Designing an antibody against a 14-3-3 protein

The target is a 14-3-3 domain-containing protein from Lithocarpus litseifolius, possibly a single domain of it. The site is a mostly helical surface that mixes hydrophobic and charged side chains.

Target sequence: MAVAASAREENVYMGKLAEQAQRYEEMVEFMEKVSAAVKSKELTIEERNLLSVAYKNVIGARRALWRIISSIE

Starting antibody Fv: VH: EVKLVESGGGLVQPGGSLRLSCATSGFTFSSFFMAWVRQPPGKALEWLAFILNFILDDTTDYSASVKGRFTISRDNSQSILYLQMNTLRAEDSATYYCARMRVVTYPLEYWGQGTLVTVSA VL: QVLMTQTPLSLPVSLGDQASISCRSSQSVLSSIASFDPEWYLQKPGQSPKLLIYKVSNRFSGVPDRFSGSGSGTDFTLKISRVEAEDLGVYYCFQSFPMPFTFGGGTKLEIK

Numbering is sequential along each chain; binder residues are marked VH or VL, and unmarked residues are the target's. None of these antibodies has been made or assayed, so all structures and outcomes are computed. Each candidate is compared with the template, the best design so far.

What do VL I33V and VL F97Y do together? Predicted binding is essentially unchanged, and the template stays. The shorter valine loses Leu65, while the tyrosine keeps Leu65 but gives up the phenylalanine's packing against Arg62 and Trp66. A hydrogen bond gained between VH Ser31 and Ser35 may help compensate.

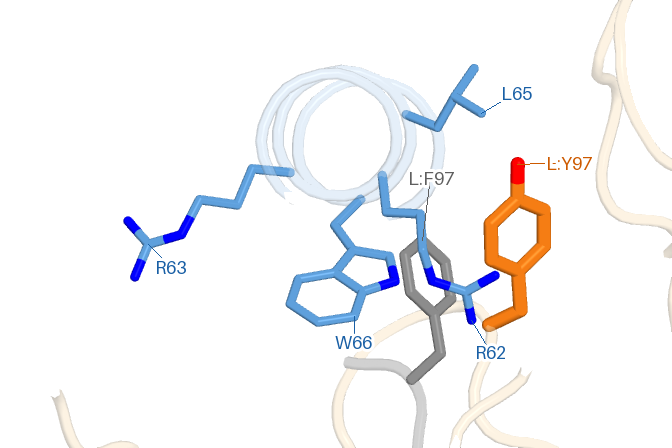
VL F97Y beside Arg62, Arg63, Leu65 and Trp66, with the old side chain gray, the new one orange and target residues blue. Only one of the repeated predictions is pictured each time, with dashes for its possible hydrogen bonds; the description keeps to bonds found in a majority of the models.

How does VL P98Q fare? It is computed to be favorable and enters the template. The proline rests against Trp66, whereas the glutamine's amide hydrogen-bonds to Arg63. The pose also shifts, bringing VH Phe50 onto Leu65 and VH Asp61 onto Ile68, so the benefit may extend beyond the new bond.

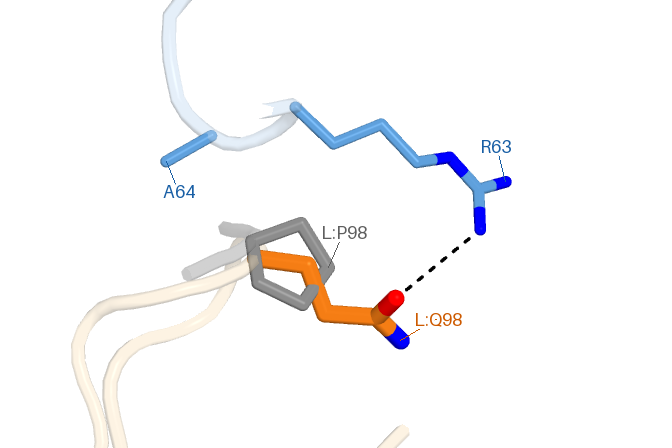
VL P98Q with Arg63 and Ala64, the old binder overlaid on the new pose.

What follows from VH L56M with VL F97L? Predicted binding is improved, and both edits are kept. As the pose shifts again, the flexible methionine retains Tyr55 and trades Ile69 and Ile72 for Lys56 and Ile59. VL Leu97 only grazes Arg62 and Leu65, losing the phenylalanine's backbone hydrogen bond with Ala64, but VL Leu30 and VL Gln98 now cover Ile69. Neither edit can be credited alone.

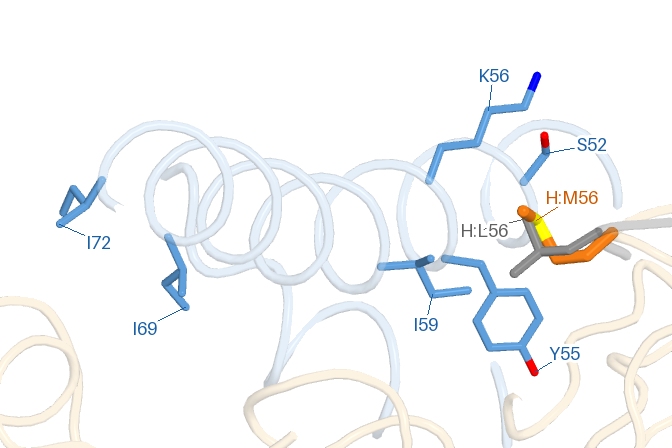
VH L56M among Ser52, Tyr55, Lys56, Ile59, Ile69 and Ile72.

What about VH L52I with VH Y106R? This candidate is far inferior by the score. In the template, the leucine lightly touches Ile59, and the tyrosine brushes Ile59 and Arg62. After the edits, the antibody cannot be placed reliably. Repulsion between the new arginine and Arg62 is one possible cause.

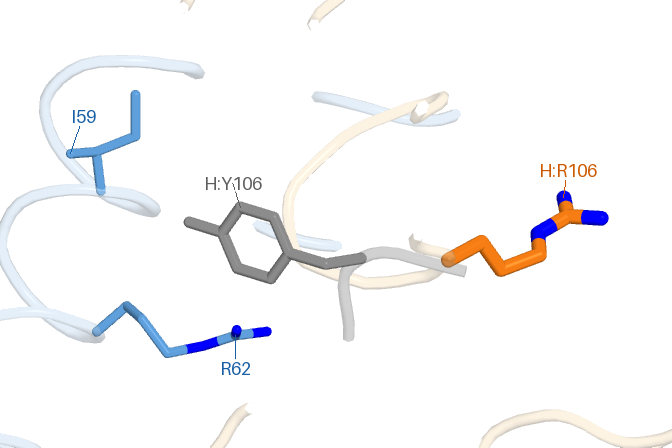
VH Y106R with Ile59 and Arg62.

How does VH T28Y compare? Predicted binding is sharply reduced. The threonine skims Val38 and Lys39 in a target loop, and the tyrosine settles against Val38. Elsewhere VH Ile55 loses Arg48, although VH Val104 and VH Tyr106 gain packing. The bulky ring may disturb the antibody's seating.

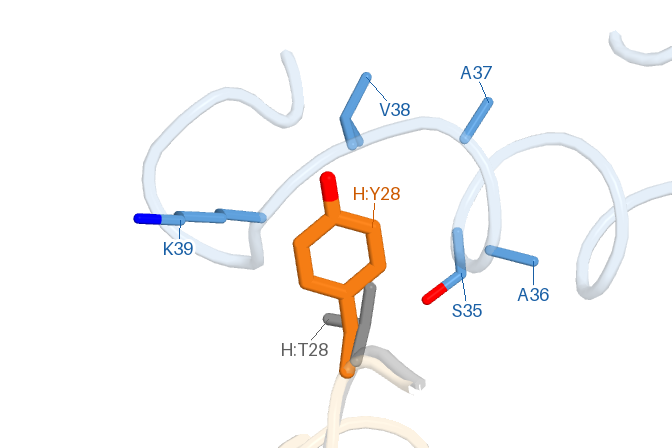
VH T28Y beside Ser35, Ala36, Ala37, Val38 and Lys39.

What happens with VH R102K and VH Y106I? The pair is computed to be strongly unfavorable. The arginine's salt bridge to Glu32 dwindles to a faint contact with lysine, and the isoleucine loses the tyrosine's light touch on Ile59 and Arg62. Lysine keeps the charge but may lack the reach and geometry that Glu32 requires.

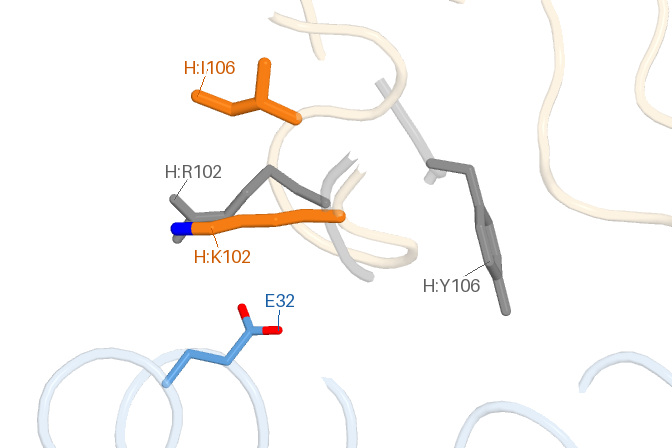
VH R102K and VH Y106I with Glu32, the old binder overlaid on the new pose.

Where does VL M99N lead? The candidate is superior by the score and becomes the template. Methionine and asparagine both lie against Trp66. Elsewhere VH Val104 gains Val58, while VH Ser31 loses a hydrogen bond to Ser35. These small changes do not clearly explain the gain.

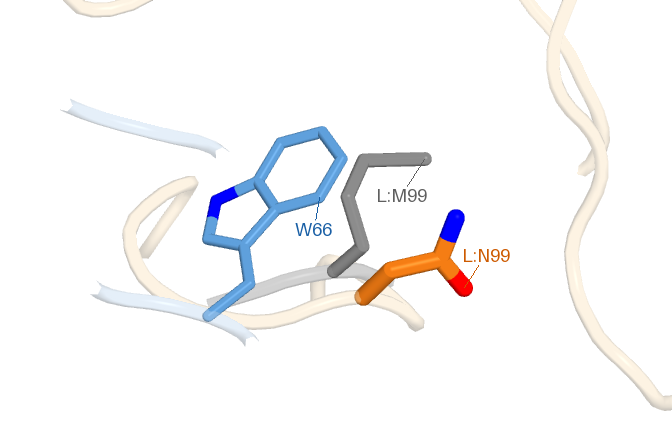
VL M99N beside Trp66.

What comes of VH T105L with VL S96E? Predicted binding is greatly reduced. Leucine, like threonine, hardly reaches Arg62. The serine hydrogen-bonds to Arg62 through both backbone and side chain, and the glutamate loses those bonds despite its complementary charge. A small polar residue may simply fit better here.

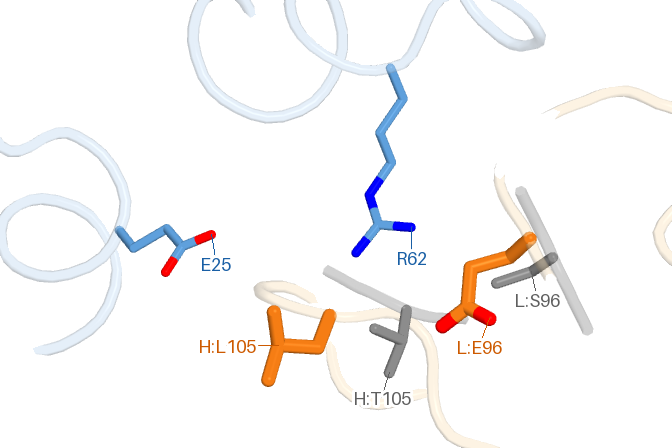
VL S96E and VH T105L with Glu25 and Arg62.

What does VH F32Y do? Predicted binding is about the same, so the template stands. Neither ring makes a lasting target contact, which probably leaves the added hydroxyl without a partner.

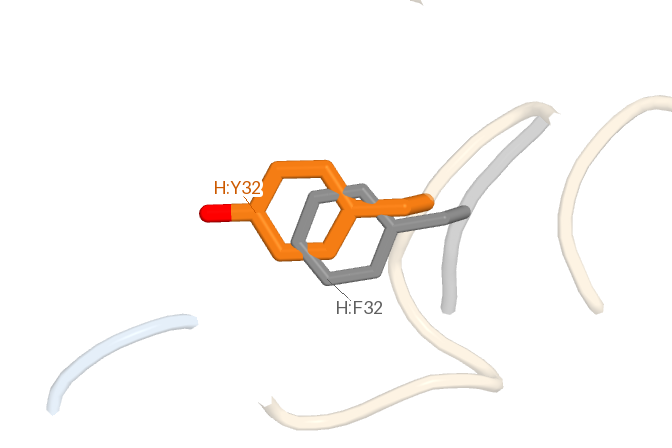
VH F32Y, with no target residue near enough to draw.

How do VH F33Y and VH Y106Q fare? Together they are far inferior by the score. The phenylalanine's packing against Tyr55 and Ile59 loosens with tyrosine, and the glutamine grazes Arg62 where its predecessor grazes Ile59. VL Leu97 also loses Leu65 and Ile69. Poorer hydrophobic packing may be responsible, despite some gains elsewhere.

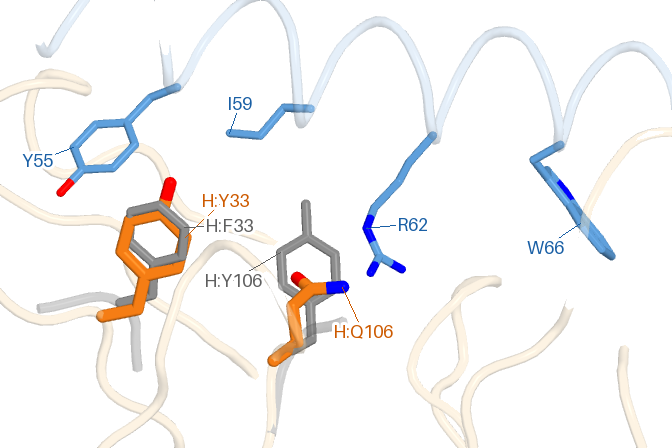
VH F33Y and VH Y106Q with Tyr55, Ile59, Arg62 and Trp66.

What if VH F33L is paired with VL A34W? The combination is computed to be unfavorable. The tryptophan reaches Leu65, where the alanine has no stable contact, but the leucine gives up the phenylalanine's hold on Tyr55 and Ile59. That loss may outweigh the added packing.

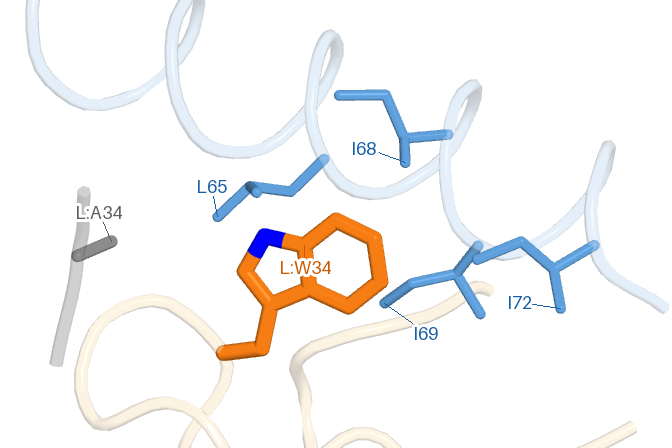
VL A34W with Leu65, Ile68, Ile69 and Ile72, the old binder overlaid on the new pose.

What is the effect of VL S31D with VL S35N? Predicted binding is much reduced. Neither position holds the target before or after, so direct contacts offer no explanation. VL Leu97 loses Ile69 and VH Val104 trades Val58 for Val28, which could reflect an indirect change in loop shape.

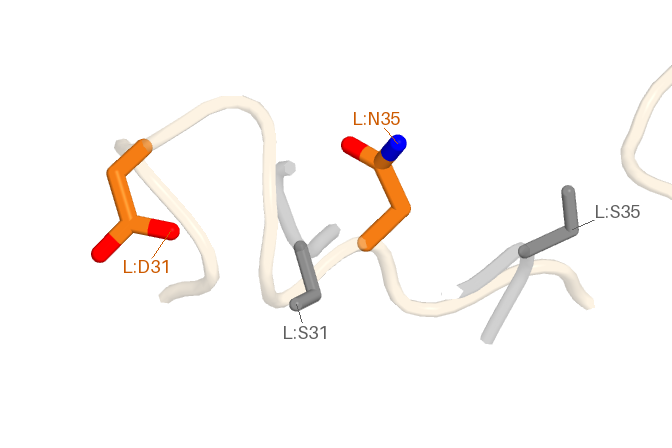
VL S31D and VL S35N, the old binder overlaid on the new pose, with no target residue near enough to draw.

How about VH S31T with VH F33H? Predicted binding is improved, and both edits join the template. Where the serine has no stable contact, threonine nestles against Ser35 and hydrogen-bonds to its backbone. Histidine keeps a ring against Tyr55 but releases Ile59, which VH Leu52 picks up. Nearby, VH Thr28 bonds to the Val38 backbone and VH Phe32 meets Ala36, suggesting that the whole loop sits more snugly.

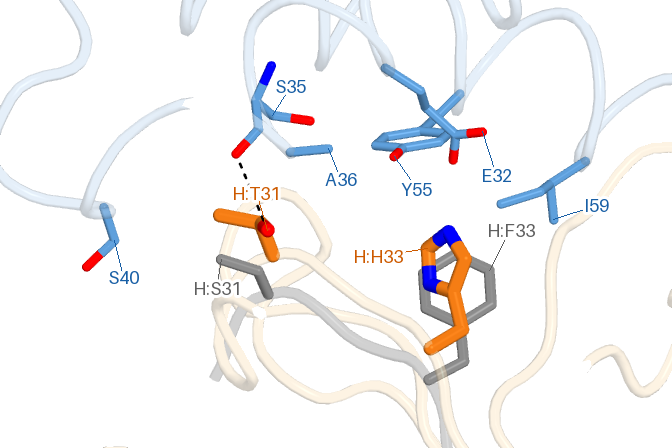
VH S31T and VH F33H with Glu32, Ser35, Ala36, Ser40, Tyr55 and Ile59.

What does VH I55S bring? It is computed to be highly unfavorable. The isoleucine lies among Arg48, Leu51, Ser52 and Tyr55, and with serine no dependable pose emerges. A small polar side chain probably cannot replace this hydrophobic anchor.

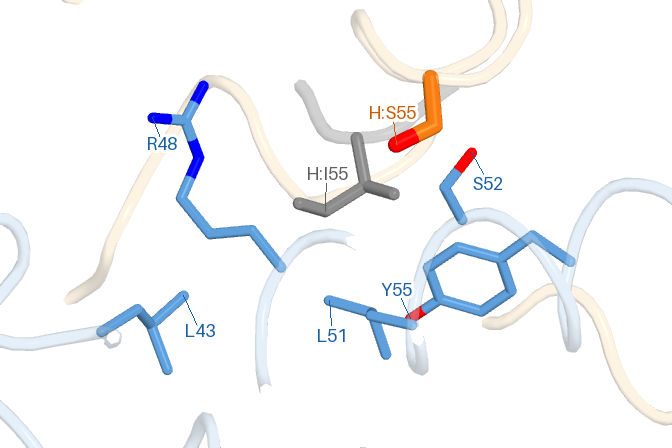
VH I55S with Leu43, Arg48, Leu51, Ser52 and Tyr55.

How does VH F32Y behave on the present template? It is about level by the score and is not kept. The phenylalanine now rests on Ala36, which tyrosine only brushes. Hydrogen bonds from VH Thr31 to Ser35 and from VL Ser96 to Trp66 also disappear, so the contacts do not explain the tie.

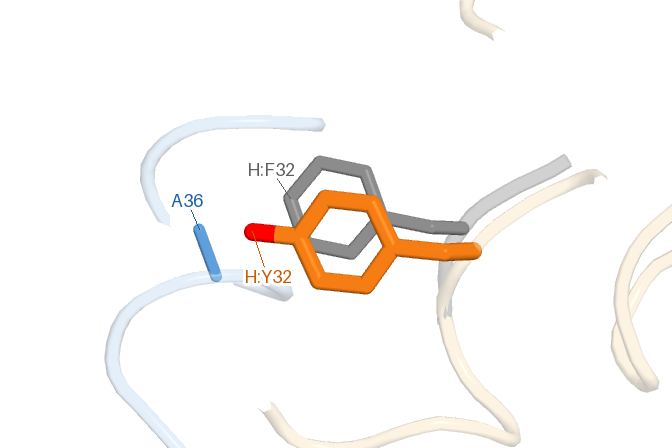
VH F32Y beside Ala36.

The best design carries VH S31T, VH F33H, VH L56M, VL F97L, VL P98Q and VL M99N. It is far superior to the start by the score, and its interface is predicted with confidence.

Final design: VH: EVKLVESGGGLVQPGGSLRLSCATSGFTFSTFHMAWVRQPPGKALEWLAFILNFIMDDTTDYSASVKGRFTISRDNSQSILYLQMNTLRAEDSATYYCARMRVVTYPLEYWGQGTLVTVSA VL: QVLMTQTPLSLPVSLGDQASISCRSSQSVLSSIASFDPEWYLQKPGQSPKLLIYKVSNRFSGVPDRFSGSGSGTDFTLKISRVEAEDLGVYYCFQSLQNPFTFGGGTKLEIK

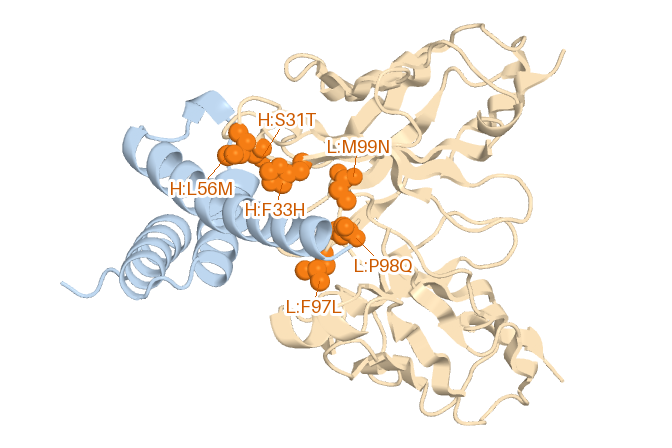
The final complex, with the target pale blue, the binder pale orange and side chains that differ from the start as orange spheres.

The predictions favor a binder that covers the patch around Tyr55 and Ile59 with hydrophobic side chains, namely VH Ile55, VH Met56, VH Leu52 and VH Val103, supported by the ring of VH His33 and a hydrogen bond from VH Asn53. Around Trp66 they favor the aromatics VH Phe50, VH Tyr106 and VL Phe101, with VL Leu97 against Leu65 and Ile69 and VL Gln98 reaching Ile69 and Glu73.

The favored polar contacts come from small residues and matched charges. VH Thr28 and VH Thr31 bond to the target backbone, and VL Ser96 bonds to Arg62. Salt bridges join VH Arg102 to Glu32, VH Asp61 to Arg63 and VL Lys55 to Glu25.

The predictions argue most directly against serine in place of VH Ile55 and a bulky ring in place of VH Thr28. With less certainty, because the edits come in pairs, they also discourage replacing VH Arg102, VH Tyr106, VL Ser96, or the loop residues VL Ser31 and VL Ser35.